# Design review: a minibinder against dTDP-4-dehydrorhamnose 3,5-epimerase

The target was a bacterial dTDP-4-dehydrorhamnose 3,5-epimerase.

Target sequence: MSNVPGTSSAALTIGSMTVRPLDISGAFLLSSRSFTDERGAFFEVYREDLLTEVLGYAPKILQTNYSTSHSNVLRGIHGASVPPGLAKLVTCVRGLMLDFVIDIRTGSPTFGKWDMIVLNGHGASSVYVEEGLGHAFVALVDDTCVQYQLSELYRPQEVVTVHPLDPEIGLPLRLPTAPLMSDRDAAAPTLREAAELGLLPSYEACMALRATRTELTDGSGASARDASRRSAVMRARAAAHT

Starting binder sequence: MYILEVNLGGKKVRFVSNDPFDKEDLKNIVIVILALYYGLDDDDDDDLDPEDKKEEAKELIKEIMEELGISLD

All structures and outcomes here were predicted rather than measured, and real binding may differ.

## E24→S

The binder's E24, in its first helix, rested against target H122. With serine in its place, the binder's predicted grip held, and the starting design remained the baseline. S24 only grazed H122, and hydrogen bonds from binder D19 and D22 to target S34 and H122 disappeared, suggesting that neither was essential.

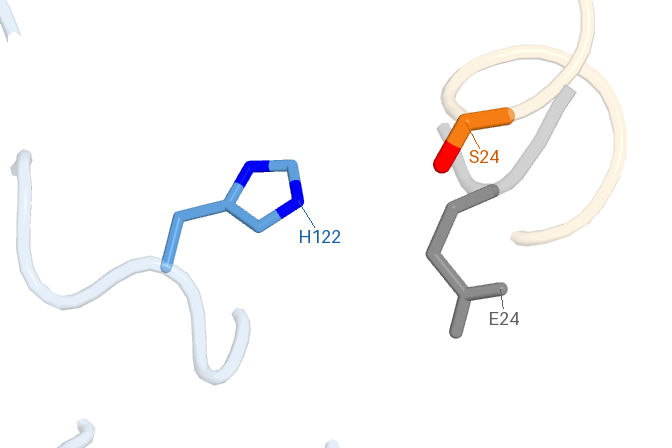
E24→S beside target H122, with the old side chain gray, the new one orange and target residues blue. Here and below, any dashes link polar atoms that lie close in one sampled model; the discussion ignores those that don't recur across predictions.

## D22→E

Binder loop residue D22 hydrogen-bonded to target H122. In silico, this variant's affinity declined relative to the baseline. No reliable bound structure emerged. Since the charge was unchanged, the longer side chain may have suited the loop less well.

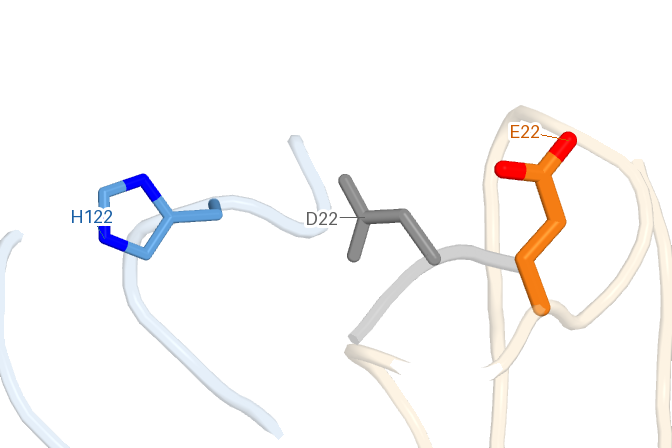
D22→E beside target H122.

## N28→I

N28, in the binder's first helix, lay against target L96. Predicted binding fell sharply with isoleucine. The complex was too uncertain to interpret, but a β-branched, nonpolar residue may have been a poor fit for a helical position near the target's polar N120 and H122.

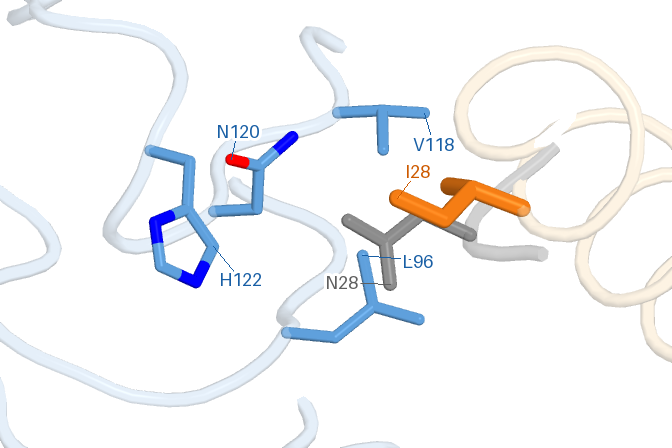
N28→I among target L96, V118, N120 and H122.

## E24→K

This mutation reversed the charge of binder E24, which touched target H122. Modelled binding came out about equal to the baseline, and lysine was not adopted. K24 made no lasting target contact, supporting the inference that this side chain contributed little.

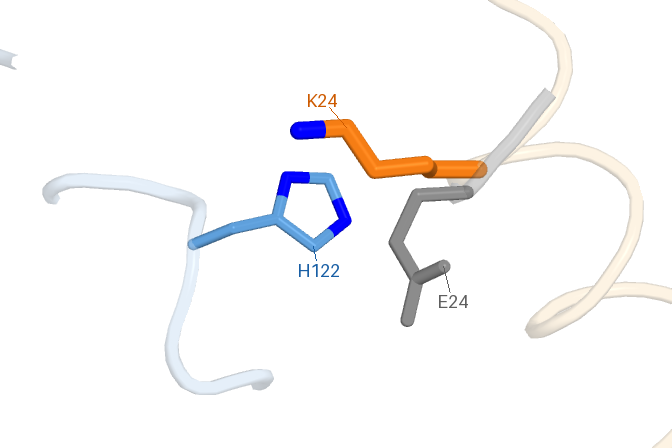
E24→K near target H122.

## V16→Y + L36→M

V16, on the binder's second strand, contacted target L29, while helical L36 met target L98, M116 and P172. The pair was expected to lower affinity greatly. No dependable pose was found. Either replacement could have crowded a hydrophobic contact, but their effects could not be separated.

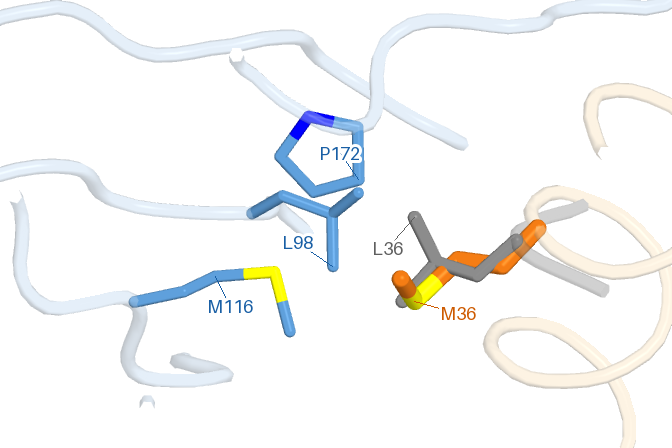
L36→M among target L98, M116 and P172.

## F15→L + D41→N

Binder strand residue F15 sat against target V118, and loop residue D41 brushed target R174. Predicted affinity was diminished versus the baseline. The binder could not be placed with confidence. Reduced packing on V118 was a plausible cause, though neither mutation was tested alone.

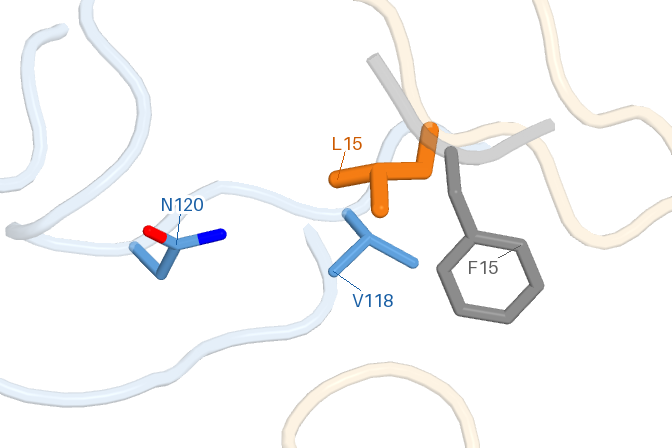
F15→L beside target V118 and N120.

## I3→D + D22→Q + I31→L + L40→W

In the binder, strand residue I3 touched target R20, and helical I31 met target L96 and L140. From the loops, D22 hydrogen-bonded to target H122 and L40 contacted target P172. With all four mutations present, the binder's predicted hold loosened. Without a trustworthy structure, the loss could not be traced to any one of them.

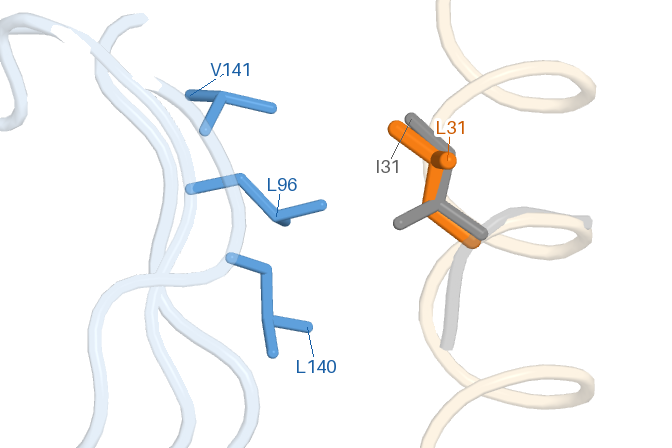
I31→L among target L96, L140 and V141.

## D25→N + A35→L

Both positions lay in the binder's first helix, where D25 skimmed target H122 and A35 lightly touched target L140, L175 and P176. Computed affinity declined steeply relative to the baseline. The bound arrangement was unresolved. Leucine may have overfilled the space around alanine, although removing the aspartate's charge could also have mattered.

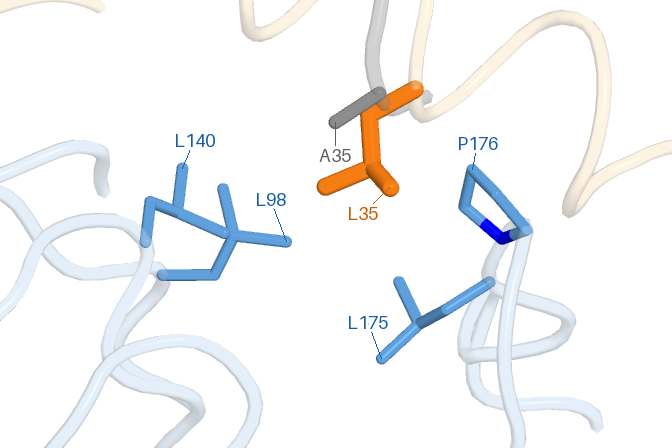
A35→L among target L98, L140, L175 and P176.

## N18→V

Binder loop residue N18 lay against target S32 and R33 and hydrogen-bonded to the S32 backbone. With valine, predicted binding went down. No convincing pose resulted, but the branched side chain may have restricted a loop that needed to fit closely against the target.

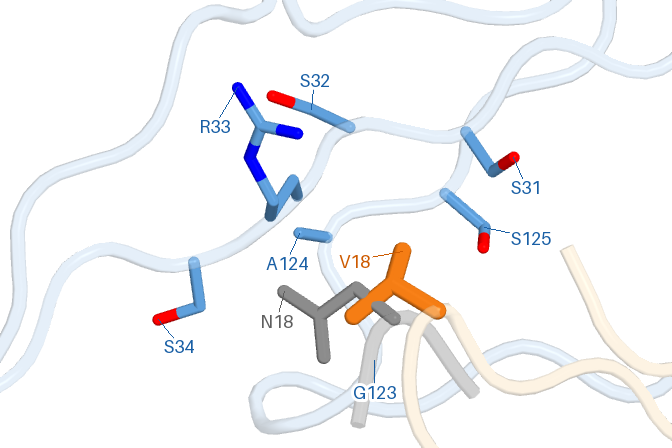
N18→V near target S31, S32, R33, S34 and G123.

## D22→H

Histidine replaced the binder aspartate that hydrogen-bonded to target H122. Modelled binding came out weaker than for the baseline, with no reliable contacts to inspect. Other variants had lost that bond harmlessly, so aspartate may have mattered more for the shape of the loop.

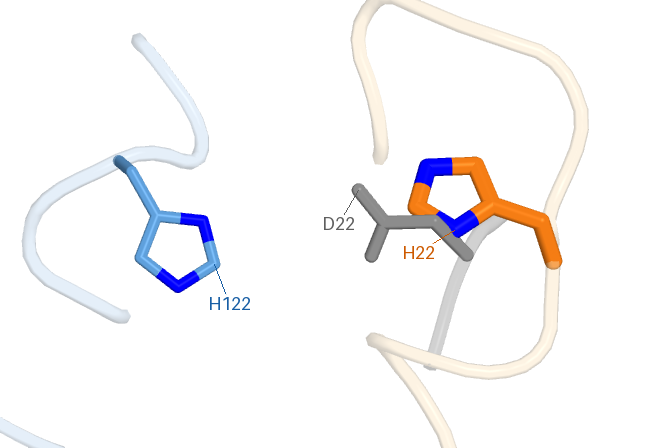
D22→H beside target H122.

## I31→F

The binder's helical I31 packed against target L96 and L140. Phenylalanine was expected to leave affinity intact, and the baseline was unchanged. F31 reached the same leucines, suggesting that this patch accepted a larger hydrophobic residue without rewarding it.

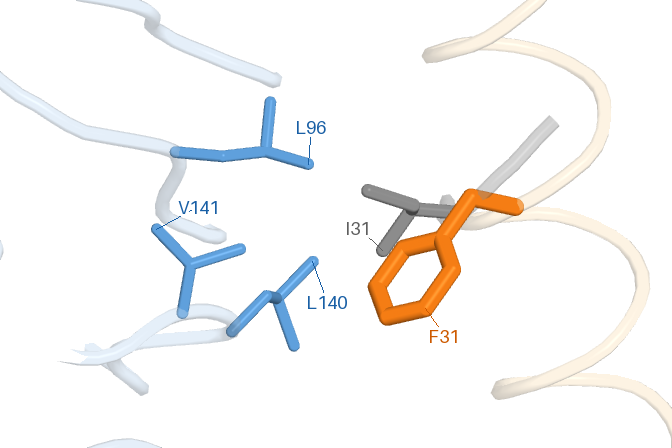
I31→F among target L96, L140 and V141.

## D19→N

Binder loop residue D19 formed a hydrogen bond with target S34. Predicted affinity was retained, and the mutation was not carried forward. N19 scarcely reached S34, so neither the bond nor the negative charge appeared critical.

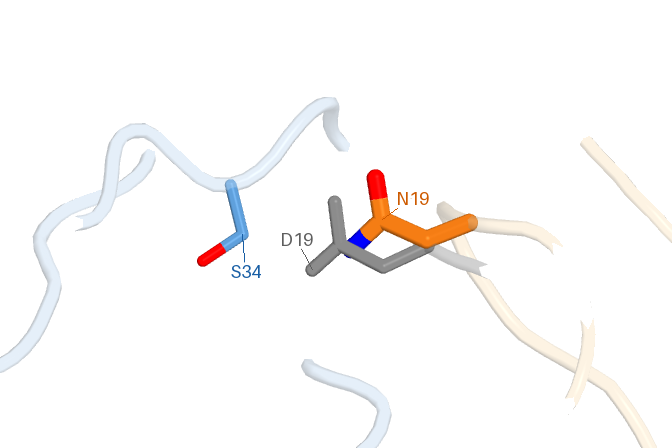
D19→N beside target S34.

## N28→W

A large aromatic residue replaced binder N28 where it met target L96. With tryptophan present, the binder's modelled hold slackened. Its placement was uncertain, but as with isoleucine, added hydrophobic bulk seemed ill suited to this partly polar site.

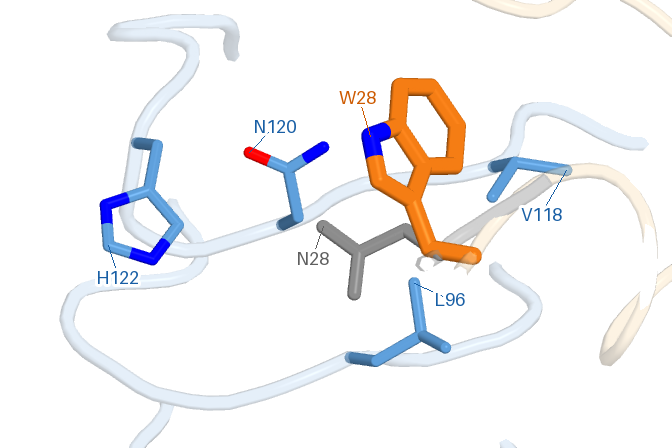
N28→W among target L96, V118, N120 and H122.

## G39→Q

G39, at the end of the binder's first helix, made only glancing contact with target P172 and R174. In silico, affinity improved, and this variant became the baseline. Q39 packed against P172 and hydrogen-bonded to the R174 backbone. These additions apparently outweighed the lost contact between binder L36 and target M116, and the approach of binder K53 to the similarly charged R174.

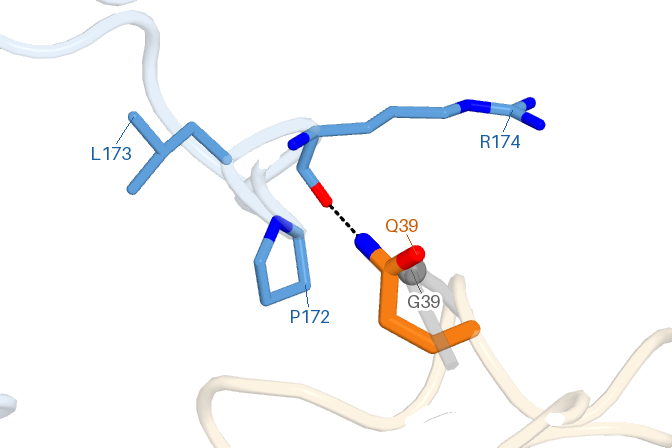
G39→Q beside target P172, L173 and R174.

## N28→D

Binder N28, still against target L96, was exchanged for an acid of nearly identical shape. Predicted binding went up, and D28 joined Q39 in the baseline. It kept the L96 contact and hydrogen-bonded to target N120 and H122, while binder D22 lost its bond to H122. A compact hydrogen-bond acceptor probably satisfied these polar neighbours as isoleucine and tryptophan could not.

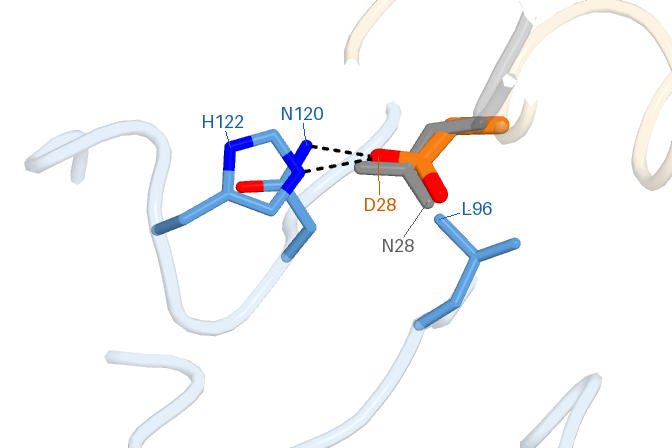
N28→D among target L96, N120 and H122.

## I3→V + K11→F + D41→G + D43→P

On the binder's strands, I3 touched target R20, while K11 met target W114 and P172 and hydrogen-bonded to the target's G170 backbone. Binder loop residues D41 and D43 had no persistent target contacts. Modelled binding came out stronger, and all four mutations entered the baseline.

F11 lacked the hydrogen bond but packed against target W114, M116 and P172, whereas V3, G41 and P43 made no steady contact. An aromatic ring plausibly suited this hydrophobic patch, but the gain belonged to the set, which also brought new hydrogen bonds from binder N18 to the target.

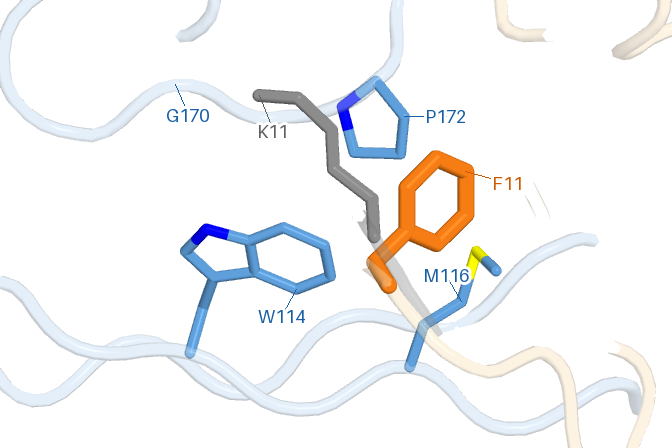
K11→F among target W114, M116, G170 and P172.

## N18→G + Y38→L

Binder N18 now hydrogen-bonded to target T18 and the backbones of S16 and S31, and lay along S31 to R33. Helical binder residue Y38 contacted target R174 and P176, with a backbone hydrogen bond to R174. The pair was expected to raise affinity, and both were kept.

L38 preserved the tyrosine's contacts, G18 lost the asparagine's hydrogen bonds, and binder M1 settled against target T18, L29 and L30. These contacts did not clearly explain the gain. Glycine may have relaxed the loop in a way valine could not, but its effect was not isolated.

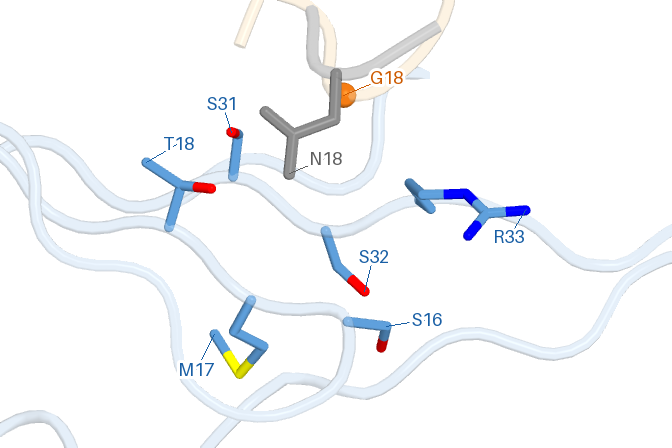
N18→G near target S16, T18, S31, S32 and R33.

## The resulting design

The best design carried I3→V + K11→F + N18→G + N28→D + Y38→L + G39→Q + D41→G + D43→P. It was predicted to bind far better than the start, with a confidently modelled interface.

Final binder sequence: MYVLEVNLGGFKVRFVSGDPFDKEDLKDIVIVILALYLQLGDPDDDDLDPEDKKEEAKELIKEIMEELGISLD

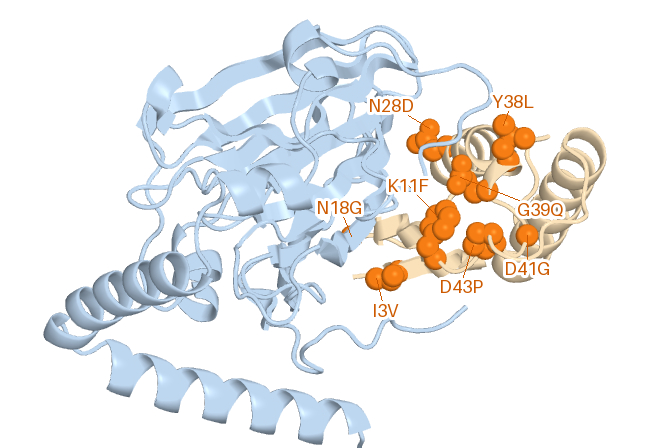
The final complex, with the target pale blue, the binder pale orange and side chains that differ from the start as orange spheres.

## What the predictions favored

The predictions favored a hydrophobic centre built from a strand and a helix. On the binder's strand, F11, V13, F15 and V16 covered target W114, M116, V118 and L29, while the backbone of binder R14 paired with that of target V118. On the helix, I31, V32, A35 and L36 covered target L96, L98 and L140.

The clearest gains came from polar residues flanking that centre: a short acid at binder position 28 for target N120 and H122, and glutamine at 39 for the target's R174 backbone. Binder F11, G18 and L38 were favored only within combinations, while positions 19, 24 and 31 tolerated the single mutations tried.

The predictions argued against bulky hydrophobic residues at binder position 28, valine at 18, and glutamate or histidine at 22. They also suggested caution in reshaping F15, V16, A35 or L36, although those positions were changed only in paired mutations.